Variants of a helical minibinder against an archaeal CYTH domain protein

The starting design was a three-helix minibinder of 68 residues, set against a CYTH domain-containing protein from Archaea. Nothing was measured in a laboratory: every structure and every outcome here was a computed prediction.

The target, possibly one domain of a larger protein, had this sequence: MGIEIERKFLIEDSSLLPSLGNGVKMIQCYLPSEVWLKYWPGEISELEQVLADPLSAYRFRVHGNTAITTAKNHSDGPSRLEFEREIPIESVLEIVRSGKYPSVEKTRYKIPTNDNLFWEIDFFEGKNSGLIIAEIEIPTPDYPISKPDWISRELTGQDDVWSNQALANFPRPFKTEMT

The starting binder had this one: SREDERRDRANARQLVAETGVDGFVALTIVRSGRRLRQLYREGPRADPDRVALIEELHGDELRALAAN

Predicted structure:
Amino acid sequence: MGIEIERKFLIEDSSLLPSLGNGVKMIQCYLPSEVWLKYWPGEISELEQVLADPLSAYRFRVHGNTAITTAKNHSDGPSRLEFEREIPIESVLEIVRSGKYPSVEKTRYKIPTNDNLFWEIDFFEGKNSGLIIAEIEIPTPDYPISKPDWISRELTGQDDVWSNQALANFPRPFKTEMT
Amino acid sequence: SREDERRDRANARQLVAETGVDGFVALTIVRSGRRLRQLYREGPRADPDRVALIEELHGDELRALAAN
Repeated sequence: MGIEIERKFLIEDSSLLPSLGNGVKMIQCYLPSEVWLKYWPGEISELEQVLADPLSAYRFRVHGNTAITTAKNHSDGPSRLEFEREIPIESVLEIVRSGKYPSVEKTRYKIPTNDNLFWEIDFFEGKNSGLIIAEIEIPTPDYPISKPDWISRELTGQDDVWSNQALANFPRPFKTEMT
Repeated sequence: SREDERRDRANARQLVAETGVDGFVALTIVRSGRRLRQLYREGPRADPDRVALIEELHGDELRALAAN
């Protein structure tokens, strides 16, 4: 199947969270195709269909110590194309540090549930500082979730506002006065 | 719906071709506009507080996008 089903929630009061272990640093940066292409290690000819689509996305991603470049078209059918390669992390950090392109930075923590699922807790940094989002991947759309007391408003299905690409383009920092 | 999504993508591609705006930004503009028009078509049945809230949220975001 390969379809991921998730629910997404805001965390407004981080003091309610249990003790968190080590987090994983994540960075995503979205680039114009002409800048992104300078770092593509494969053949440009393989990208012809993706490059022809003005809605295609081009991104660098850091996950811990690994850096990945991705190009994909904006299709929801059998014509979906995605190309992905590992690249030197120094190249990604140089582009991120330039401050010229939309980016999102966060640290992700995992909290296990009693039923073999995981809450993923993202603490956003930089332009989205103070924003904390909890996600849980579920096996079916109507799977029952025991809602912990540290989640609040549900954000599920609002990817044009709360996705990584949305938060990179339109930051939504959150400031709490309780700290 | 799938038909709304296909129309949004087609309109966004045209907007990029006409203006040179980023593809994700174009999609955001088109989707926000469609949602606002749907609320407006509900007419007197639409909750005016919900209409005002959506315009405030998307209006501010669209104005920020136009400044880029």

Let me begin with how it sat. Helix 1 lay against target loops, with binder R9 forming a salt bridge to target D76, and binder R13 forming one to target D53 while hydrogen bonding to the backbone of target H74. Binder A12 and V16 rested on target L55 and P54, respectively. On helix 2, binder F24 nestled among target Q165, A166, N169 and F170, and binder R35 paired with target D160. Helix 3 brought binder E61 and L65 against target F170.

Each variant carried mutations in the binder and was compared with its parent, the best design up to that point.

1. Applied to the starting design, R13Y+L65V was predicted to strongly disfavor binding. Binder R13 had engaged target D53, P54, L55 and H74, and binder L65 had leaned on target F170. Tyrosine cannot form arginine's salt bridge, and valine has less reach than leucine. Either could have mattered, but the variant could not be placed reliably on the target.

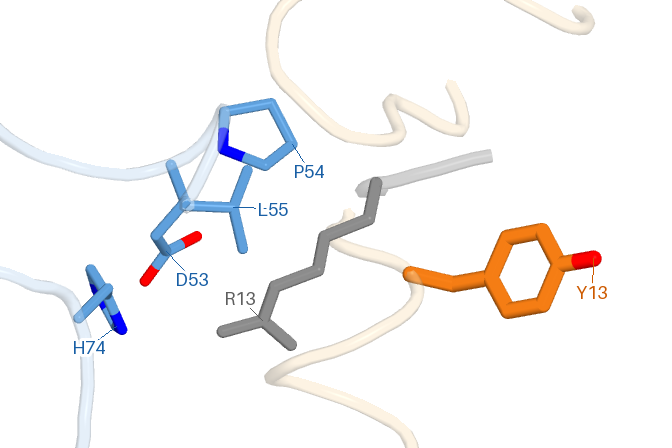
R13Y is overlaid on the parent's pose near target D53, P54, L55 and H74, with the old side chain gray, the new one orange and target residues blue. Throughout, dashed lines are the polar contacts of just the one model drawn; some don't hold up in repeat predictions, and the text doesn't count them.

2. For E5H+F24S+L65W against the target, the prediction was highly unfavorable. Binder E5 had sat near the like charge of target D76, so replacing it might have eased repulsion. However, serine removed the large ring at binder position 24, and tryptophan added bulk where binder L65 had met target F170. The new contacts were uncertain, and I cannot single out one mutation.

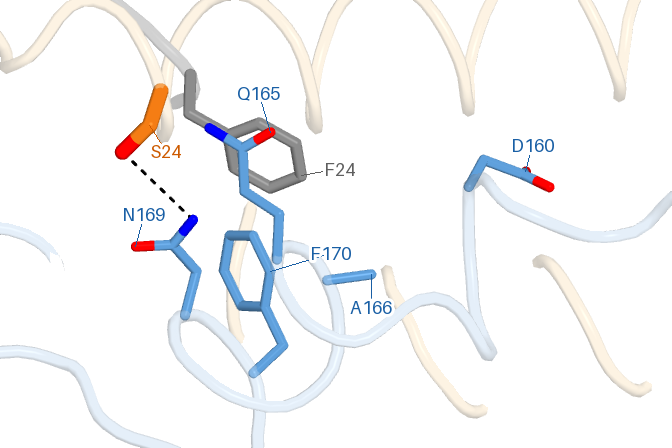
F24S is shown with target D160, Q165, A166, N169 and F170.

3. Given R9H+A12Y+R31W, predicted binding dropped steeply. Binder R9 had paired with target D76, binder A12 had fitted against target L55, and binder R31 had only grazed target H74 and D160. No dependable arrangement emerged for the variant. Losing a salt bridge and crowding the site with aromatic rings were both plausible causes.

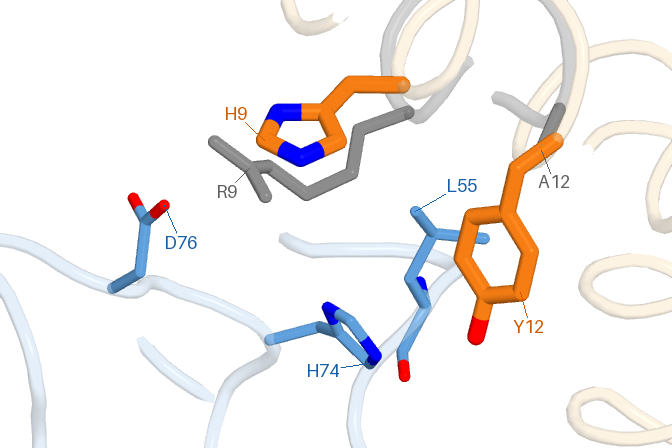
R9H+A12Y is overlaid on the parent's pose beside target L55, H74 and D76.

4. In the calculations, R13A+F24I+V25L appeared to compromise binding. Alanine removed the charge with which binder R13 had held target D53, and isoleucine replaced the flat ring of binder F24 with a branched chain. Binder V25 had been at the fringe of target N169 and F170. The first two mutations seemed the likelier causes, though there was no trustworthy structure to check.

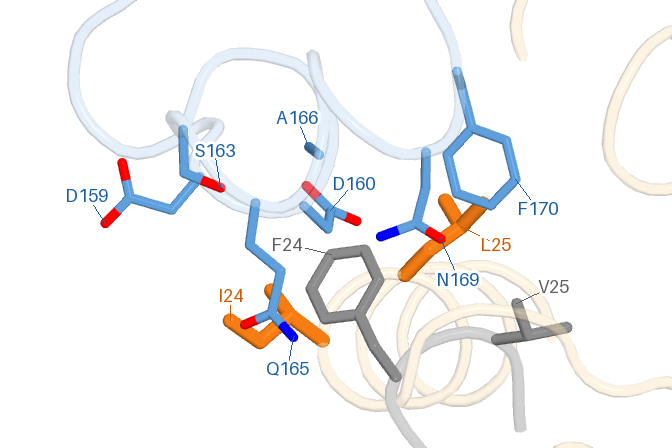
F24I+V25L is overlaid on the parent's pose near target residues including Q165, A166, N169 and F170.

5. Next came G23P+L27K, whose modelled binding was weaker than the parent's. Binder G23 had brushed target P54 and L55, while binder L27 had rested against target H74. Proline restricts the backbone, and lysine put a charge where a nonpolar contact had been. The variant's placement was uncertain, and the two effects could not be separated.

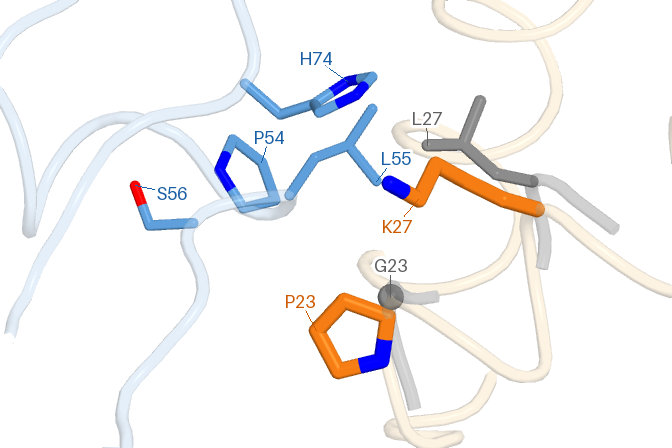
G23P+L27K is shown with target P54, L55, S56 and H74.

6. F24L alone appeared highly detrimental to predicted binding. The ring of binder F24 had lain against target Q165, A166, N169 and F170, and with leucine the binder found no convincing position. Since leucine is also hydrophobic, I infer that this patch needed the size or flat face of phenylalanine as well as its greasiness.

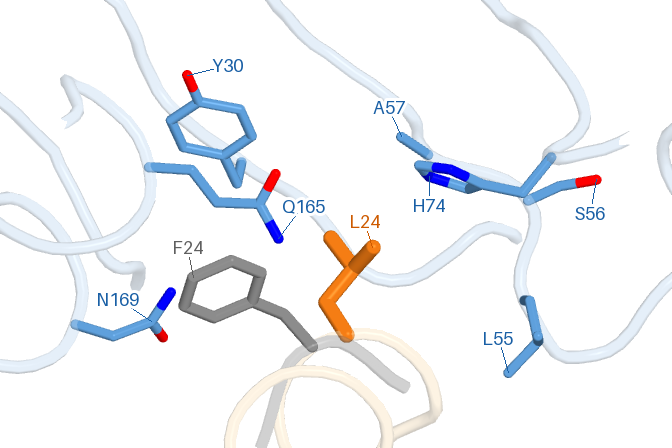
F24L is shown with target residues including L55, H74, Q165 and N169.

7. Applied to the parent, still the starting design, A12I+G23P sharply disfavored computed binding. Two small binder residues, A12 against target L55 and G23 at the edge of target P54 and L55, grew at once. Isoleucine may have been too bulky there, but without a reliable structure or a separate test, that remained a guess.

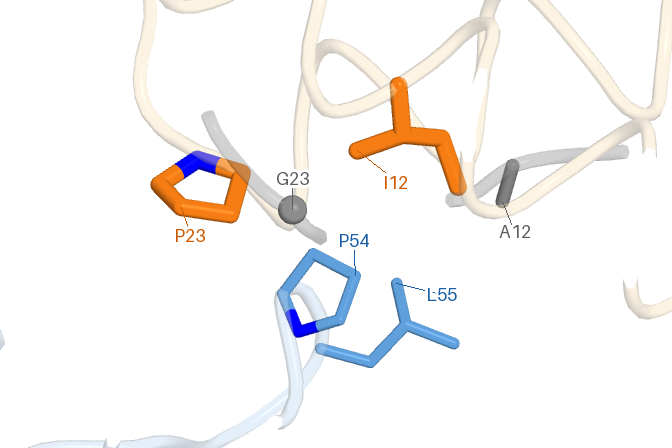
A12I+G23P is shown beside target P54 and L55.

8. For I54L against the target, the prediction was highly favorable, and this variant became the parent. Binder I54 had made no consistent target contact, and the leucine only skimmed target D160, so its own contacts explained little. Elsewhere on helix 3, binder E56 gained a salt bridge to target R172, binder L57 met target D160, and binder D60 met target F170, which lost contact with binder F24 and T28. Leucine suits a helix better than isoleucine does, and it may have changed how helix 3 settled.

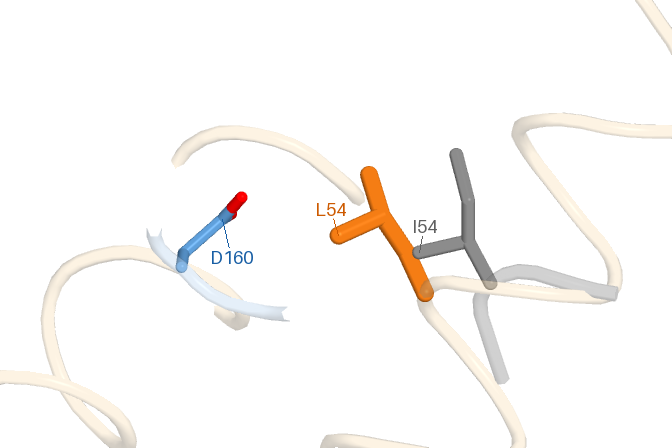
I54L is shown near target D160, with the earlier binder overlaid on the new pose.

9. With E56F, expected binding fell a long way. Phenylalanine still lay against target R172, but the salt bridge was gone, as were the contacts of binder L57 with target D160 and binder D60 with target F170. This single mutation suggested that the charge pair helped hold helix 3 in place, and that a ring against the arginine was a poor substitute.

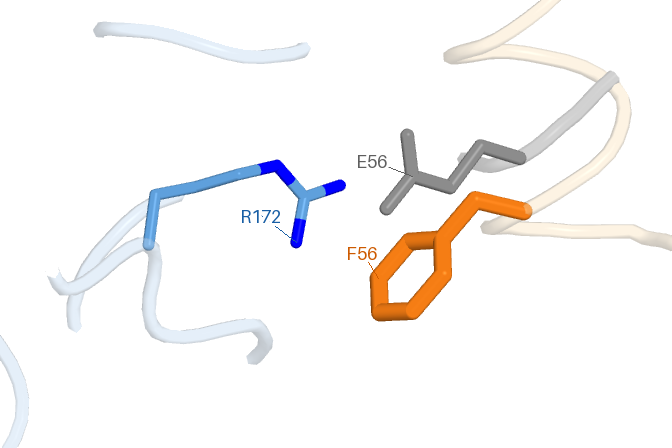
E56F is shown beside target R172.

10. By computation, R2A+G23P+E61A appeared to boost binding, and all three mutations were carried forward. Binder P23 sat against target P54 and L55, which glycine had hardly reached. Binder A61 kept the contact with target F170, and position 2 made no steady contact before or after. Binder R13 gained a salt bridge to target D76, binder F24 regained target F170, and binder L27 reached target L55, while binder V16 and L53 eased off target P54 and V161. Proline's added surface or the removal of a charge beside target F170 could have helped. Neither was isolated, and G23P had also been in two weaker variants.

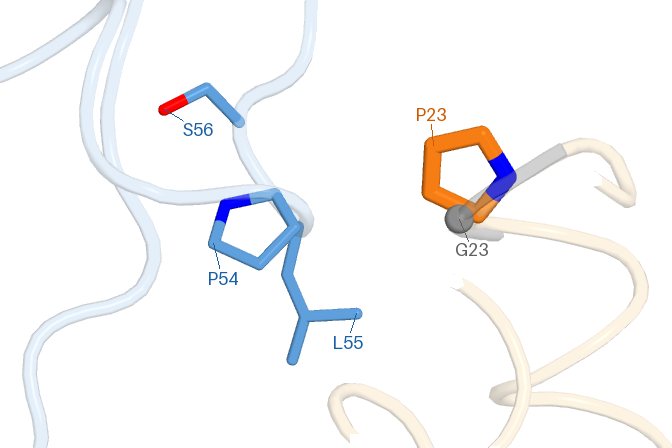
G23P is shown with target P54, L55 and S56.

11. Then came D49Y+L53D, whose predicted binding was stronger than the parent's, making it the new parent. Binder L53 had rested on target W162. The aspartate replacing it formed salt bridges with target R153 and R172 and lay against target V161. Binder Y49 leaned on target R153, which the old aspartate had scarcely touched. An acid between two arginines made good chemical sense, although the gain belonged to the two mutations together.

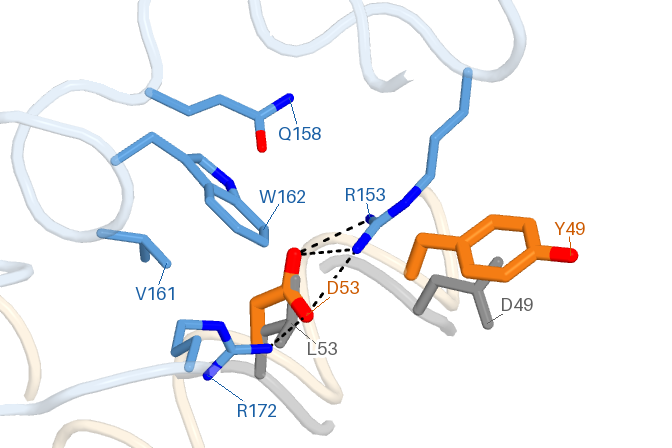
D49Y+L53D is shown with target R153, Q158, V161, W162 and R172.

12. P23I+R31N+R50K appeared detrimental to modelled binding. Binder I23 kept target L55 but lost target P54, and binder N31 gave up a faint contact with target H74. Binder K50 still met target Q158 but lacked the salt bridge that arginine had made to target D160. Helix 1 also loosened, with binder R9, A12 and R13 losing their respective contacts with target H74, L55 and D53. The cost may have been spread across these losses.

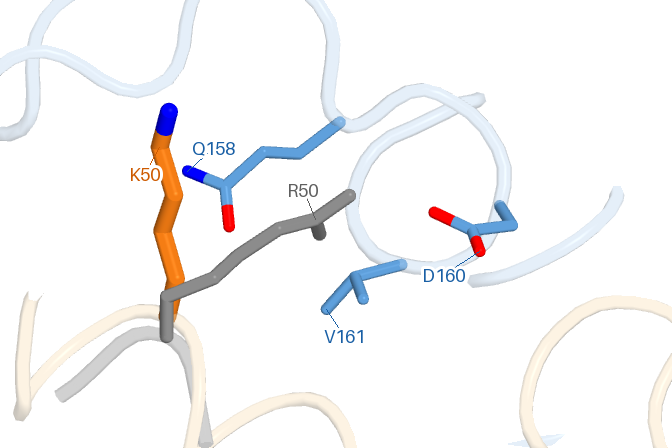
R50K is shown with target Q158, D160 and V161.

13. Applied to the parent, Y49I was predicted to be neutral for binding, and it was not kept. Isoleucine lay against target R153 as tyrosine had. Binder L57 gained a contact with target D160, while binder D53 lost one with target V161. Apparently position 49 did not need an aromatic ring.

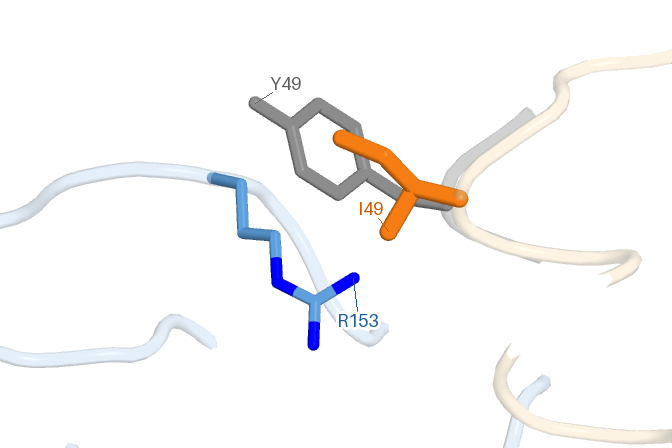
Y49I is shown beside target R153.

14. For A64G against the target, the prediction was essentially no effect, and the parent stayed. Binder A64 had just reached target F170, and glycine made no lasting contact. That methyl group probably contributed little to the interface.

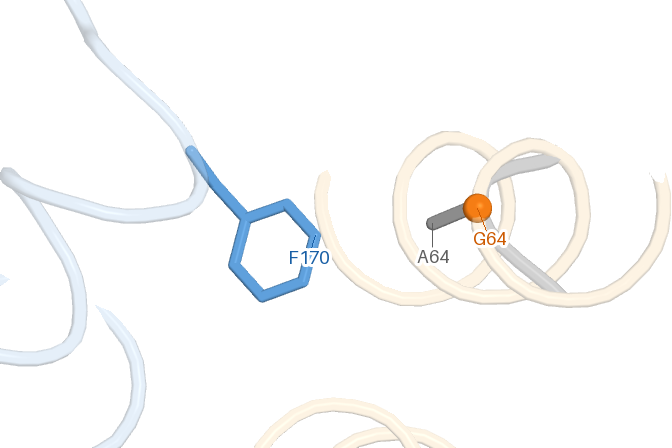
A64G is shown near target F170.

15. Given V16I+L27K+R50E, computed binding stayed about level, and the mutations were not retained. Binder I16 only grazed target P54 and L55, and binder K27 traded leucine's packing against target L55 and H74 for a light touch on the latter. Binder E50 kept target Q158, but neither it nor binder R35 now paired with target D160. Binder R31 formed that salt bridge instead, and binder L54 met target V161. These gains may have offset the losses.

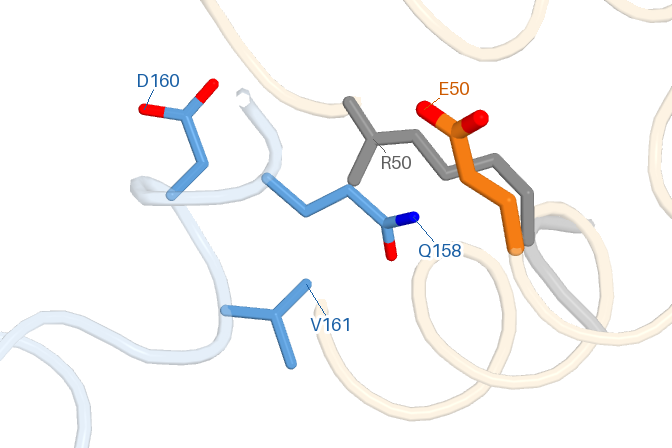
R50E is shown with target Q158, D160 and V161.

16. In the calculations, Y49N appeared neutral for binding, so tyrosine stayed. Asparagine also rested against target R153. Aromatic, branched and small polar side chains had now served about equally at binder position 49. That hinted that L53D drove the gain in variant 11, though removing the aspartate at position 49 could also have helped.

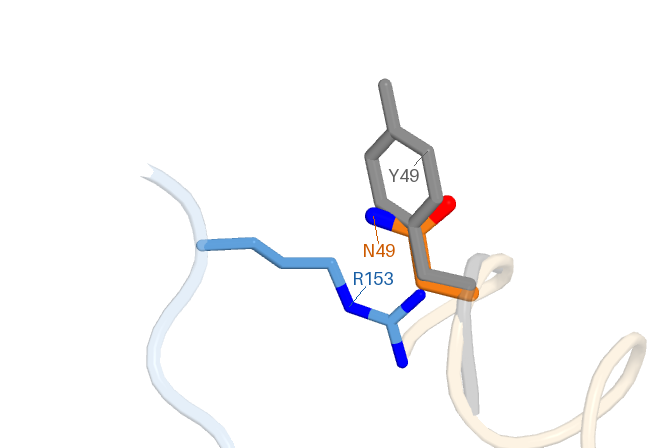
Y49N is shown beside target R153.

17. With V16I on its own, predicted binding was on par with that of the parent, which was retained. Valine had brushed target L55, and isoleucine brushed target P54 as well. Binder R9 lost its packing against target H74, and binder A12 against target L55, at no evident cost. Position 16 seemed too peripheral for one extra carbon to matter.

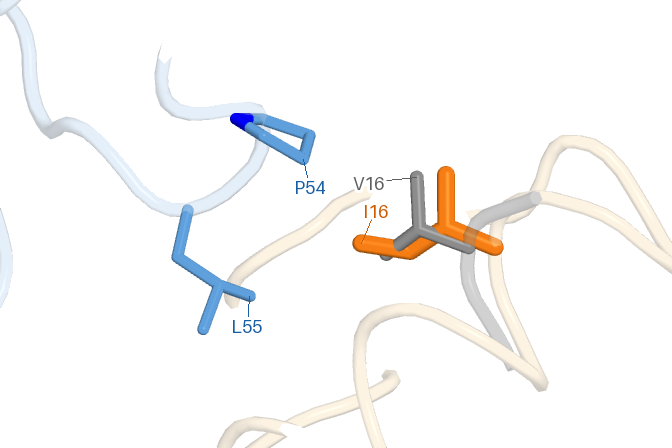
V16I is shown near target P54 and L55.

The best design overall was variant 11, which carried R2A+G23P+D49Y+L53D+I54L+E61A relative to the start. It was predicted to bind far better than the starting design, and its interface was modelled with confidence.

Its sequence was: SAEDERRDRANARQLVAETGVDPFVALTIVRSGRRLRQLYREGPRADPYRVADLEELHGDALRALAAN

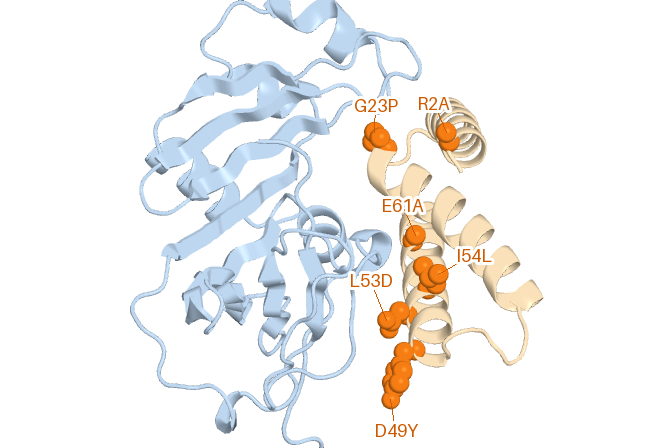
The whole final complex is shown with the target pale blue, the binder pale orange and the side chains that differ from the start as orange spheres.

So what did this target want from a binder? On helix 1, the predictions favored keeping arginines at positions 9 and 13, facing target D76 and D53, and a small residue at 12, though these were only changed alongside other mutations. On helix 2, they favored phenylalanine at 24, against target Q165, A166, N169 and F170. The best design also set proline at 23 against target P54 and L55, and offered arginines to target D160, although which binder position supplied that charge seemed negotiable.

On helix 3, the predictions favored leucine at 54 and acids toward the target's arginines: glutamate at 56 for target R172 and, less certainly, aspartate at 53 for target R153 and R172. Binder positions 16, 49 and 64 tolerated the substitutions tried. The clearest things to avoid, each with a large predicted cost by itself, were trading the ring at 24 for leucine, replacing the acid at 56 with phenylalanine, and leaving isoleucine at 54.